Side-chain requirements of a nanobody directed at a RidA family protein

The site on this RidA family protein from Actinomadura sp. KC06 poses a problem of mixed chemistry. Acidic side chains lie among small nonpolar residues and exposed backbone carbonyls, on a surface assembled from helix, strand and loop. A binder has to cover the nonpolar parts while leaving the polar groups with either water or a hydrogen-bonding partner. All structures and binding effects described here are inferred by computation, and none has been observed experimentally.

Target sequence: MTMPNLRVNNDTVLRLPEFSHAVIAGETIYVSGMIGASPGFTEPVAGGVGAETTCAFRNIELILAECGATLADIVRVNVYLTDMQAFAEMNEAYSAVMGSTPPARITVGCNALALGALVELECIAHLDTVPE

Starting nanobody sequence: QVQLVESGGGLVQAGGSLRLSCAASGSISRINSMGWYRQAPGKQREVVATSISNGSAYYADSVKGRFTISRDNDKNTVDLQMNNLKPEDTADYYCRALIRDSGGRLGDYWGQGTQVTVSS

Computed backbone of the complex, before any changes:
């Protein structure tokens, strides 16, 4: 009998009981949407969409670490913006984090995000299968 | 069938050091990560440090610069070197690992805990 998928949560990153921070199914890590609220806070960080993007990736990094993965293991990012005119500012912060070998991406505009966030990031990562 | 066993806890004066060790045993194919969590009386359990199989290490902000995690893949152990200990570091410390067993299933495993008390 196979065991169910593994649910992973970080105790300090914002979460509601309705979802897990991540679910690992086989080698694939599905990470919940993350906004740029620092651990322990329910408000997005000050400084605009760029600062929020950097913070959201920090939250994702903490979650991925508990999954045995790093930001380099991300294969897909969905970016949700409340204002598409902020695309360049988001993209500057995004590029600083993702570097020269970025994952697949979609970027879309939306009316609103939770807690007044300007950006939300949803990631899929793949566990490294190389033997230790 | 997989077990994690911690050791190295105890009583130490503020400013002192302790080294915790955790050994994983049993039907193990791969250890994806090993790390340390702690829980102080009346508080939620929190991550202290995590060592990932690719050599990366992550630390809680409260311990960064004072604690060092190290992993021995040959012995399936992870150690936590705790320097410049403070009274607020007093807690039960738990080893935790994500381990793929010999059947290929990924599981989340926890040790029984070891007490660290830092006196002022």
């Amino acid at each position: 009998m196979t065991m169910p998928n593994l649910r992973v949560n970080n105790d300090t990153v914002l979460r509601l009981p309705e979802f897990s921070h991540a679910v690992i199914a086989g080698e694939t890590i599905y990470v919940s949407g993350m906004i740029g609220a620092s651990p322990g806070f329910t408000e997005p960080v000050a400084g605009g969409v760029g600062a929020e993007t950097t913070c959201a990736f920090r939250n994702i990094e903490l979650i991925l670490a508990e999954c045995g993965a790093t930001l380099a293991d991300i294969v897909r990012v969905n970016v949700y913006l409340t204002d598409m005119q902020a695309f360049a500012e988001m993209n500057e912060a995004y590029s600083a984090v993702m570097g020269s070998t970025p994952p697949a991406r979609i970027t879309v505009g939306c009316n609103a995000l939770a807690l007044g966030a300007l950006v939300e990031l949803e990631c899929i990562a793949h566990l490294d299968t190389v033997p230790e | 069938q997989v077990q994690l066993v911690e050791s190295g806890g105890g009583l130490v004066q503020a400013g002192g050091s302790l080294r915790l060790s955790c050994a994983a045993s049993g039907s193990i194919s791969r250890i994806n990560s090993m790390g340390w969590y702690r829980q102080a009386p009346g508080k939620q359990r929190e991550v202290v440090a995590t060592s990932i199989s690719n050599g990366s290490a992550y630390y809680a902000d409260s311990v960064k610069g004072r604690f060092t995690i190290s992993r021995d893949n040959d012995k399936n152990t992870v150690d936590l070197q705790m320097n410049n200990l403070k009274p607020e570091d007093t807690a039960d410390y738990y080893c935790r690992a994500l381990i793929r067993d010999s059947g290929g299933r990924l599981g989340d495993y926890w040790g029984q805990g070891t007490q660290v008390t830092v006196s002022s």

Residues are numbered sequentially along each chain, without an antibody numbering scheme. In the starting model, the binder's CDR2 lies against the target helix bearing E61 and A65 and the loop that follows it. CDR3 covers target strand residues L6 and I24 and reaches E27, while framework residue Y37 hydrogen-bonds to target E66. Each variant is made from the best design so far and compared with it.

Variant 1. I52S replaces a CDR2 isoleucine that rests against target A65, G68 and A69, where the helix gives way to a loop. In this variant, predicted recognition of the target is better. The serine touches only A69, but binder Q44 gains contact with target D11, including a hydrogen bond to its backbone, and binder K64 no longer sits near the like-charged target R58. The smaller side chain may let the whole nanobody settle more favorably. I52S is carried forward.

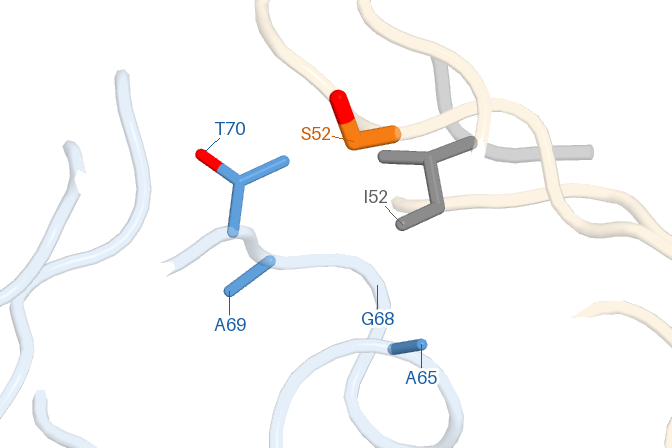
I52S beside target A65, G68, A69 and T70, with the old side chain in gray, the new one in orange and target residues in blue. Throughout, dashed lines are the polar contacts of just the one model drawn; a bond that most other predictions lack is treated as absent in the text.

Variant 2. S33F puts an aromatic ring in CDR1, where the serine contacts target G68. Binding after this mutation is predicted to be greatly reduced. The model finds no reliable placement for the binder, so new contacts cannot be assigned. A broad, rigid ring probably does not fit so close to the target backbone, and the serine stays.

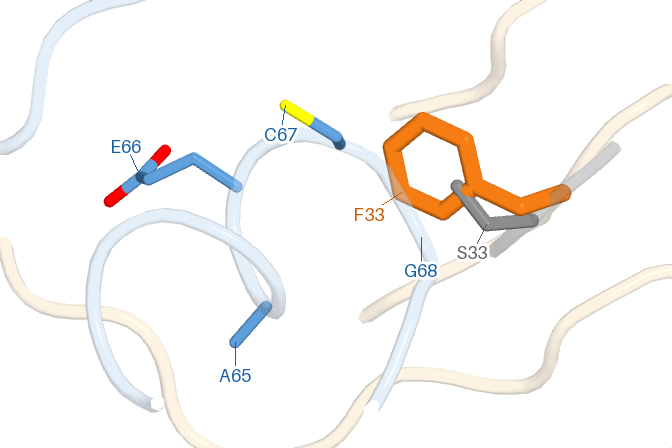
S33F with target A65, E66, C67 and G68.

Variant 3. Y58D exchanges a CDR2 tyrosine, which lies across target helix residues E61, L62 and A65, for aspartate. The resulting binder is computed to underperform the best design so far by a wide margin, and its position on the target is uncertain. Aspartate gives up the ring's surface and would bring a negative charge near E61, either of which could be costly. The mutation is dropped.

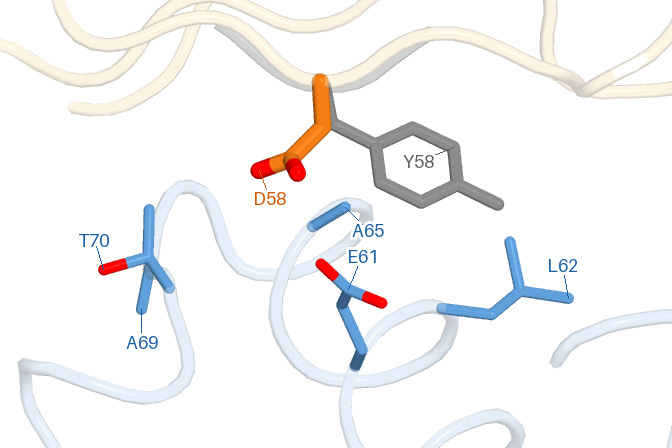
Y58D overlaid on the earlier design's pose, with target E61, L62, A65, A69 and T70.

Variant 4. R100Y removes a CDR3 arginine that forms a salt bridge with target E27 and a hydrogen bond to the backbone of G26. The mutation yields a tighter predicted binder. The tyrosine only grazes target G26 and L127, but binder N32 and S53 gain hydrogen bonds to the backbone of target C67 and G68, respectively. The benefit may therefore be indirect, and the salt bridge may have been worth little, as is common for ion pairs exposed to water. R100Y is retained.

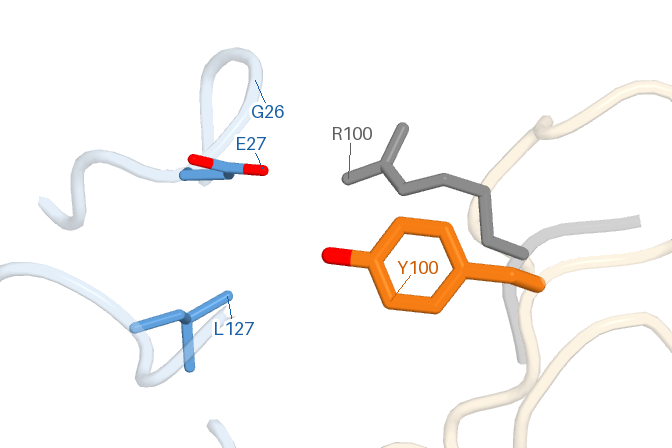
R100Y near target G26, E27 and L127.

Variant 5. S33M lengthens the CDR1 serine, which at this stage makes only light contact with target G68. The mutant should, by the prediction, bind more avidly than the best design so far. Methionine lies against target E66 and G68, and binder T50 and Y100 gain hydrogen bonds to the backbone of target A65 and G26, respectively. Binder S53 loses its bonds to target G68, and binder R96 its bond to the backbone of E66. A slender, flexible, nonpolar chain can plausibly fill space that phenylalanine cannot enter. S33M joins the design.

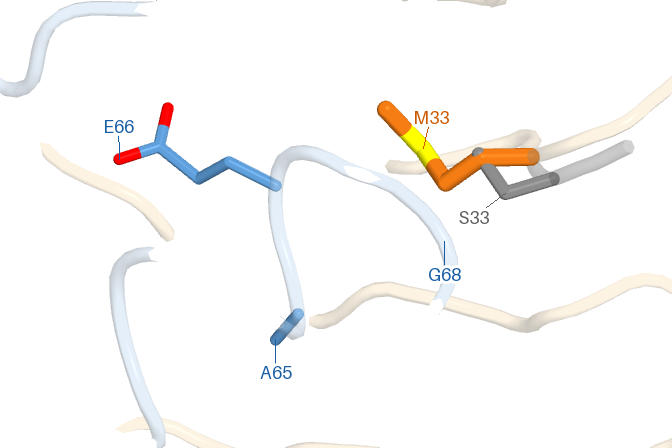
S33M alongside target A65, E66 and G68.

Variant 6. R105S shortens a CDR3 arginine that leans on target P4, near the N terminus. Modelled recognition of the target is intact, with no clear gain or loss. The serine just brushes target M3. The arginine's contact appears to contribute little, but with no advantage to the change, R105 is kept.

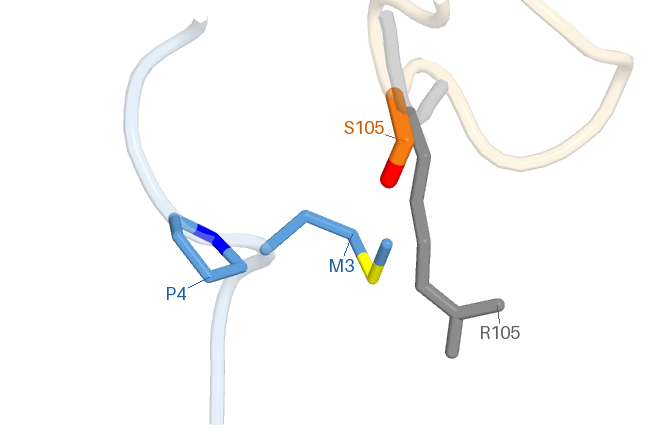
R105S next to target M3 and P4.

Variant 7. M33Q substitutes a polar side chain of similar length for the methionine lying against target E66 and G68. Predicted binding falls sharply. Glutamine still touches G68 and forms a hydrogen bond to the backbone of target A65, and binder R96 regains its bond to the backbone of E66, but the contact between position 33 and E66 is gone. These added bonds probably fail to repay the loss of nonpolar contact and the cost of stripping water from an amide. Methionine remains.

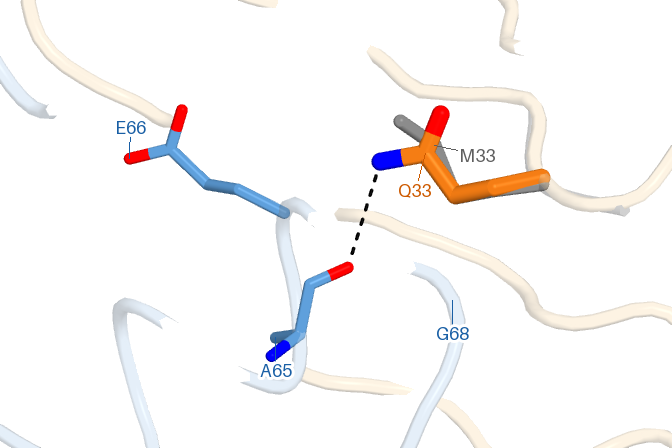
M33Q with target A65, E66 and G68.

Variant 8. Y58L places an aliphatic side chain where the tyrosine covers target E61, L62 and A65. This binder is predicted to underperform the best design so far. Leucine keeps E61 and A65 but misses L62. Binder V47 also loses target L62 and E66, and binder T50 loses its hydrogen bond to A65, although binder N32 gains contact with target L127. Nonpolar character alone seems insufficient to hold this side of the nanobody against the helix, and the mutation is not adopted.

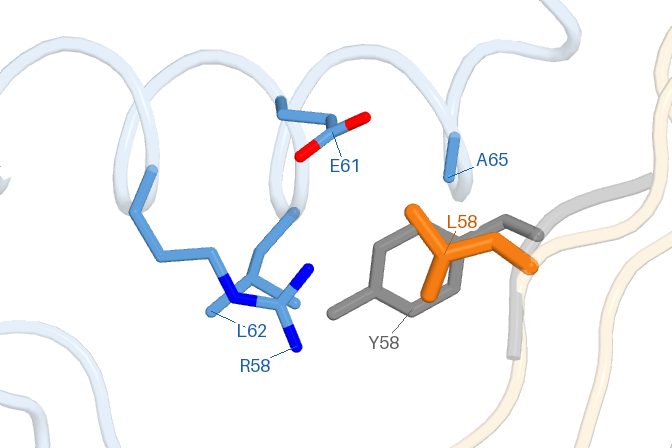
Y58L beside target R58, E61, L62 and A65.

Variant 9. N32T and S56N are made together. The CDR1 asparagine lightly touches target C67, G68 and L127, and the CDR2 serine lightly touches target T70. The pair yields a binder computed to be about equivalent to the best design so far. T32 stays in marginal contact with C67 and G68, while N56 rests more fully on T70. Both positions may tolerate small polar residues, although opposing effects cannot be excluded. Neither mutation is kept.

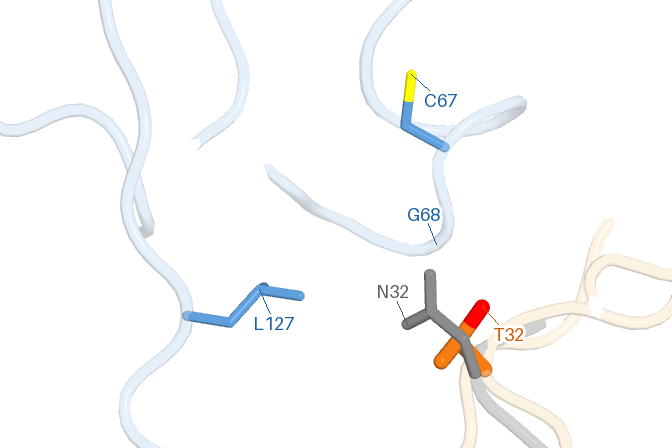
N32T near target C67, G68 and L127.

Variant 10. Y58R offers a positive charge in place of the tyrosine spanning target E61, L62 and A65. The mutant is expected to bind far less avidly than the best design so far, and no dependable model of the complex emerges. Arginine could in principle pair with E61, but with both charges now disfavored, the shape of the tyrosine seems to matter more than electrostatics. Y58 is left in place.

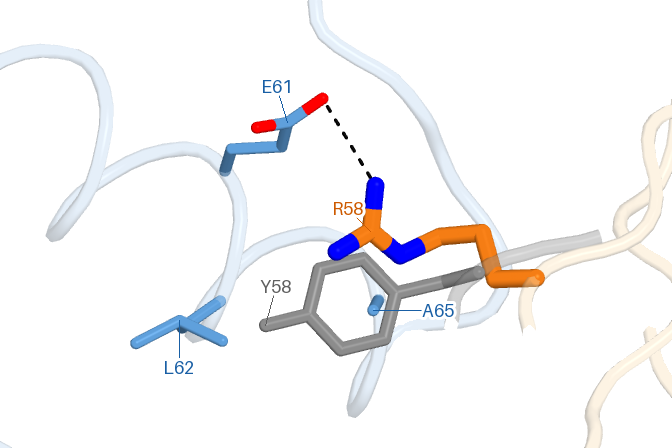
Y58R with target E61, L62 and A65.

Variant 11. L98W enlarges a CDR3 leucine that contacts target L6 on a strand and C67 at the end of the helix. In this variant, predicted recognition is much poorer, and the binder has no well-defined position on the target. The indole is probably too large for the space between these elements, even though its hydrophobicity suits them. The mutation is discarded.

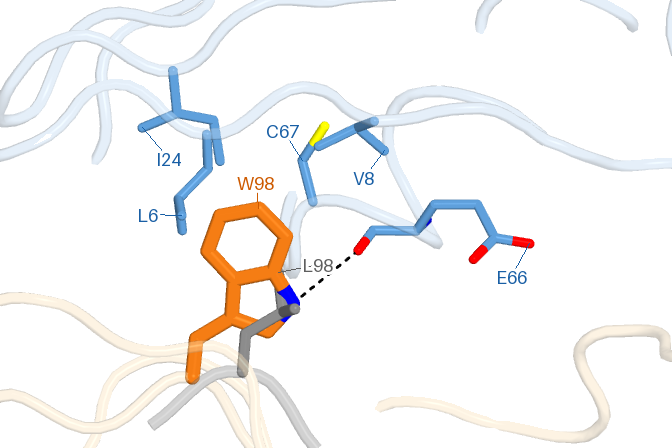
L98W among target L6, V8, I24, E66 and C67.

Variant 12. Y58I introduces a beta-branched side chain at the tyrosine's contact with target E61, L62 and A65. Modelled binding after the mutation is strongly reduced. Like leucine, isoleucine reaches E61 and A65 but not L62. Binder V47 also loses L62, and binder Q44 loses its hydrogen bond to the backbone of target D11. Insufficient reach is again a likely cause, though the contacts do not clearly explain why isoleucine fares worse than leucine. The tyrosine is retained.

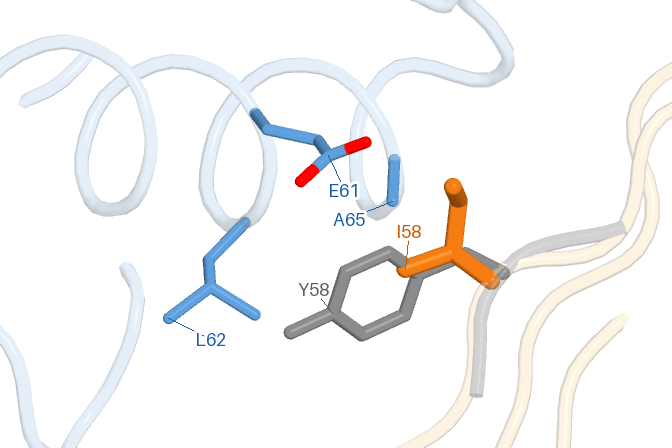
Y58I against target E61, L62 and A65.

Variant 13. Y58H puts a smaller, more polar aromatic ring in place of the tyrosine on target E61, L62 and A65. In the prediction, this binder falls far short of the best design so far. Histidine contacts only E61 and A65, binder V47 separates from target L62 and E66, and the bond from binder Q44 to target D11 is lost. Aromaticity alone appears inadequate, since this ring misses L62 just as the aliphatic replacements do. Y58H is set aside.

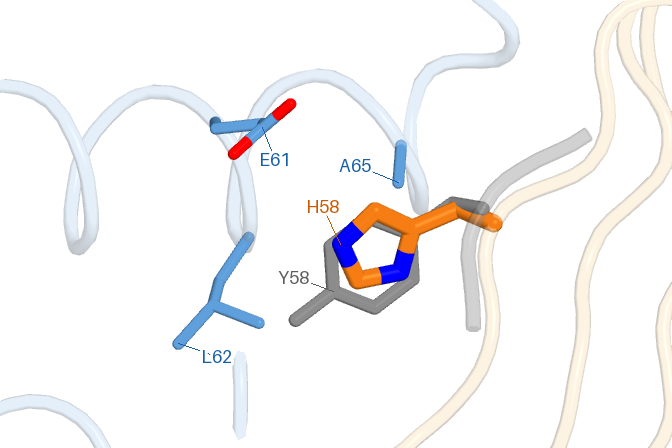
Y58H at target E61, L62 and A65.

Variant 14. M33T and G104Y alter the CDR1 methionine on target E66 and G68 and a CDR3 glycine that skims target M3. Together they yield a much looser predicted binder, which cannot be placed with confidence. Threonine may be too short and polar to replace methionine, and tyrosine may restrict the loop or crowd the target. The two effects cannot be separated, and neither mutation is carried forward.

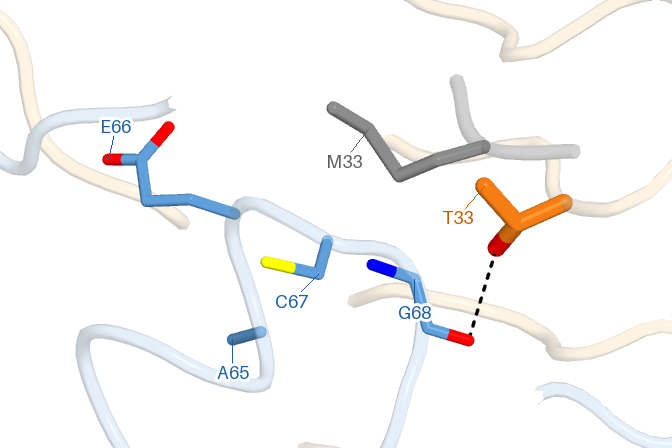
M33T with target A65, E66, C67 and G68.

Variant 15. G103L adds a nonpolar side chain to a CDR3 glycine in faint contact with target M1. The mutant is expected to bind about as well as the best design so far. Leucine makes no persistent contact with the target, which suggests that this part of the loop faces mostly solvent. The glycine stays.

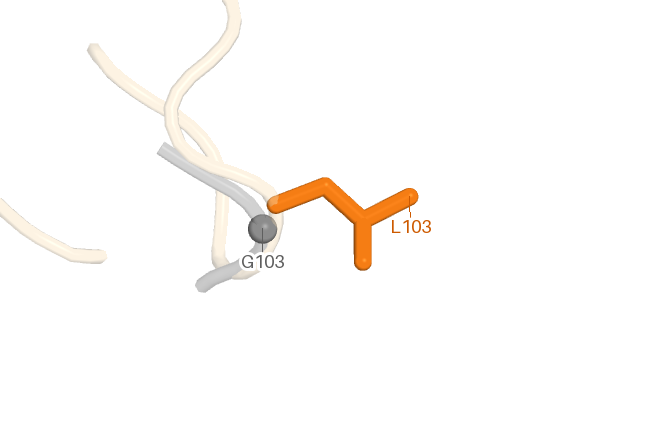
G103L, with no target residue close enough to be drawn.

Variant 16. S53Y and L98I combine a change at a CDR2 serine that has no lasting target contact with a change at the CDR3 leucine on target L6 and C67. Predicted recognition of the target is better. Y53 lies against target D73, L127, D128 and T129, hydrogen-bonds to D73 and the backbone of D128, and makes a main-chain hydrogen bond with G68. I98 keeps L6 and C67 and adds I24. The tyrosine plausibly extends the interface while the isoleucine fits the nonpolar patch more fully, but neither can be credited alone. Both are carried forward.

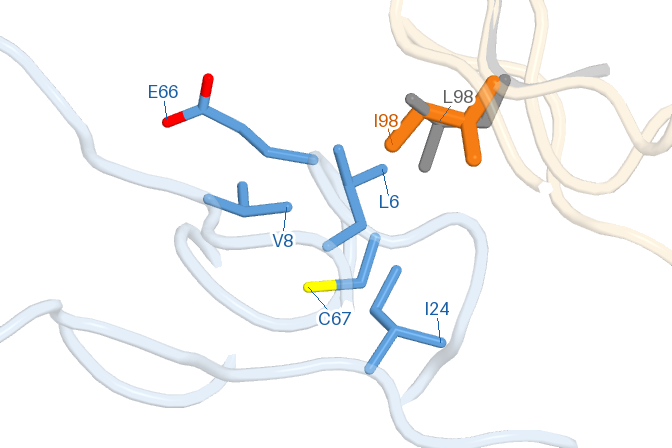
L98I among target L6, V8, I24, E66 and C67.

Variant 17. I98T keeps the beta branch but shortens the side chain and adds a hydroxyl where isoleucine meets target L6, I24 and C67. Computed binding is reduced. Threonine retains only L6. Binder Q44 and Y100 lose contact with target T12 and M3, respectively, while binder N32 gains a hydrogen bond to the backbone of C67. The patch seems to need more nonpolar volume than threonine supplies, though less than tryptophan brings. I98 is kept.

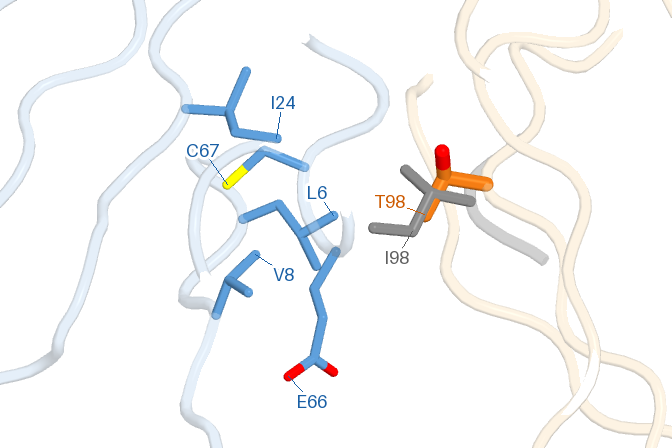
I98T with target L6, V8, I24, E66 and C67.

Variant 18. N32Y enlarges the CDR1 asparagine that lightly touches target C67, G68 and L127. The binder is predicted to underperform the best design so far by a large margin. The tyrosine rests on L127 and hydrogen-bonds to target E27 and the backbone of G26, while binder Y100 loses its own bond to G26. The two tyrosines may compete for one place, although the contacts alone do not account for so large a drop. N32 is retained.

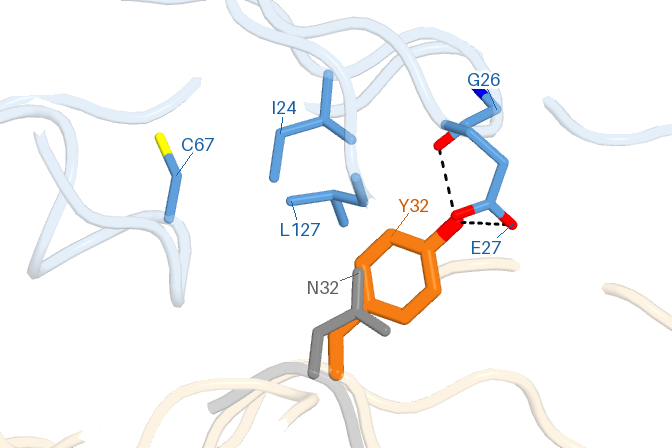
N32Y near target I24, G26, E27, C67 and L127.

The best design overall is variant 16, which carries S33M, I52S, S53Y, L98I and R100Y. It is predicted to bind far better than the starting nanobody, and its interface is modelled with confidence.

Final nanobody sequence: QVQLVESGGGLVQAGGSLRLSCAASGSISRINMMGWYRQAPGKQREVVATSSYNGSAYYADSVKGRFTISRDNDKNTVDLQMNNLKPEDTADYYCRAIIYDSGGRLGDYWGQGTQVTVSS

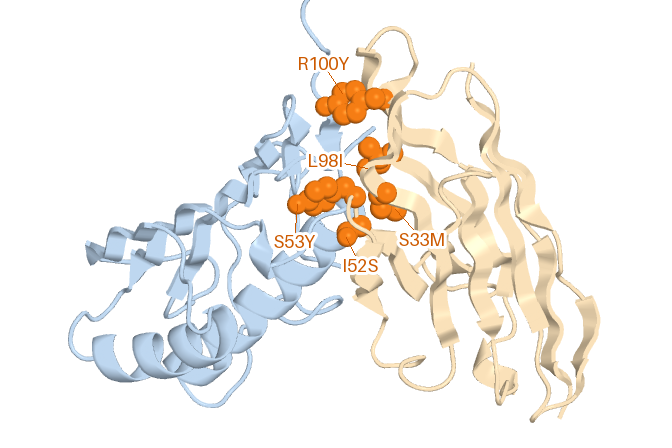
The whole final complex, with the target in pale blue, the binder in pale orange and the side chains that differ from the start as orange spheres.

The predictions favor a binder that fits closely around the target helix from E61 to C67 and the adjoining strand residues. At binder position 58 they favor tyrosine, which spans target E61, L62 and A65 and outperforms all five replacements. Position 33 does best with flexible, nonpolar methionine over target E66, C67 and G68, and position 52 with serine rather than isoleucine. Position 98 suits a medium aliphatic side chain, which shares the target's L6 and I24 patch with binder L106. Tyrosine is preferred to arginine at position 100, and tyrosine at 53, favored in combination with I98, reaches target D73 and L127 to T129.

In the final model, the target's glutamates are met by unmutated residues, with binder Y37 and R96 at E66 and binder R30 at E27. Framework residues V47 and Q44 add contacts at the helix and at target D11, whereas positions 103 and 105 appear to offer little. The predictions disfavor the large aromatic residues tried at 32, 33 and 98, glutamine at 33, threonine at 98, and charged or smaller residues at 58. On this surface, an added hydrogen bond or a complementary charge is not predicted to make up for lost nonpolar fit.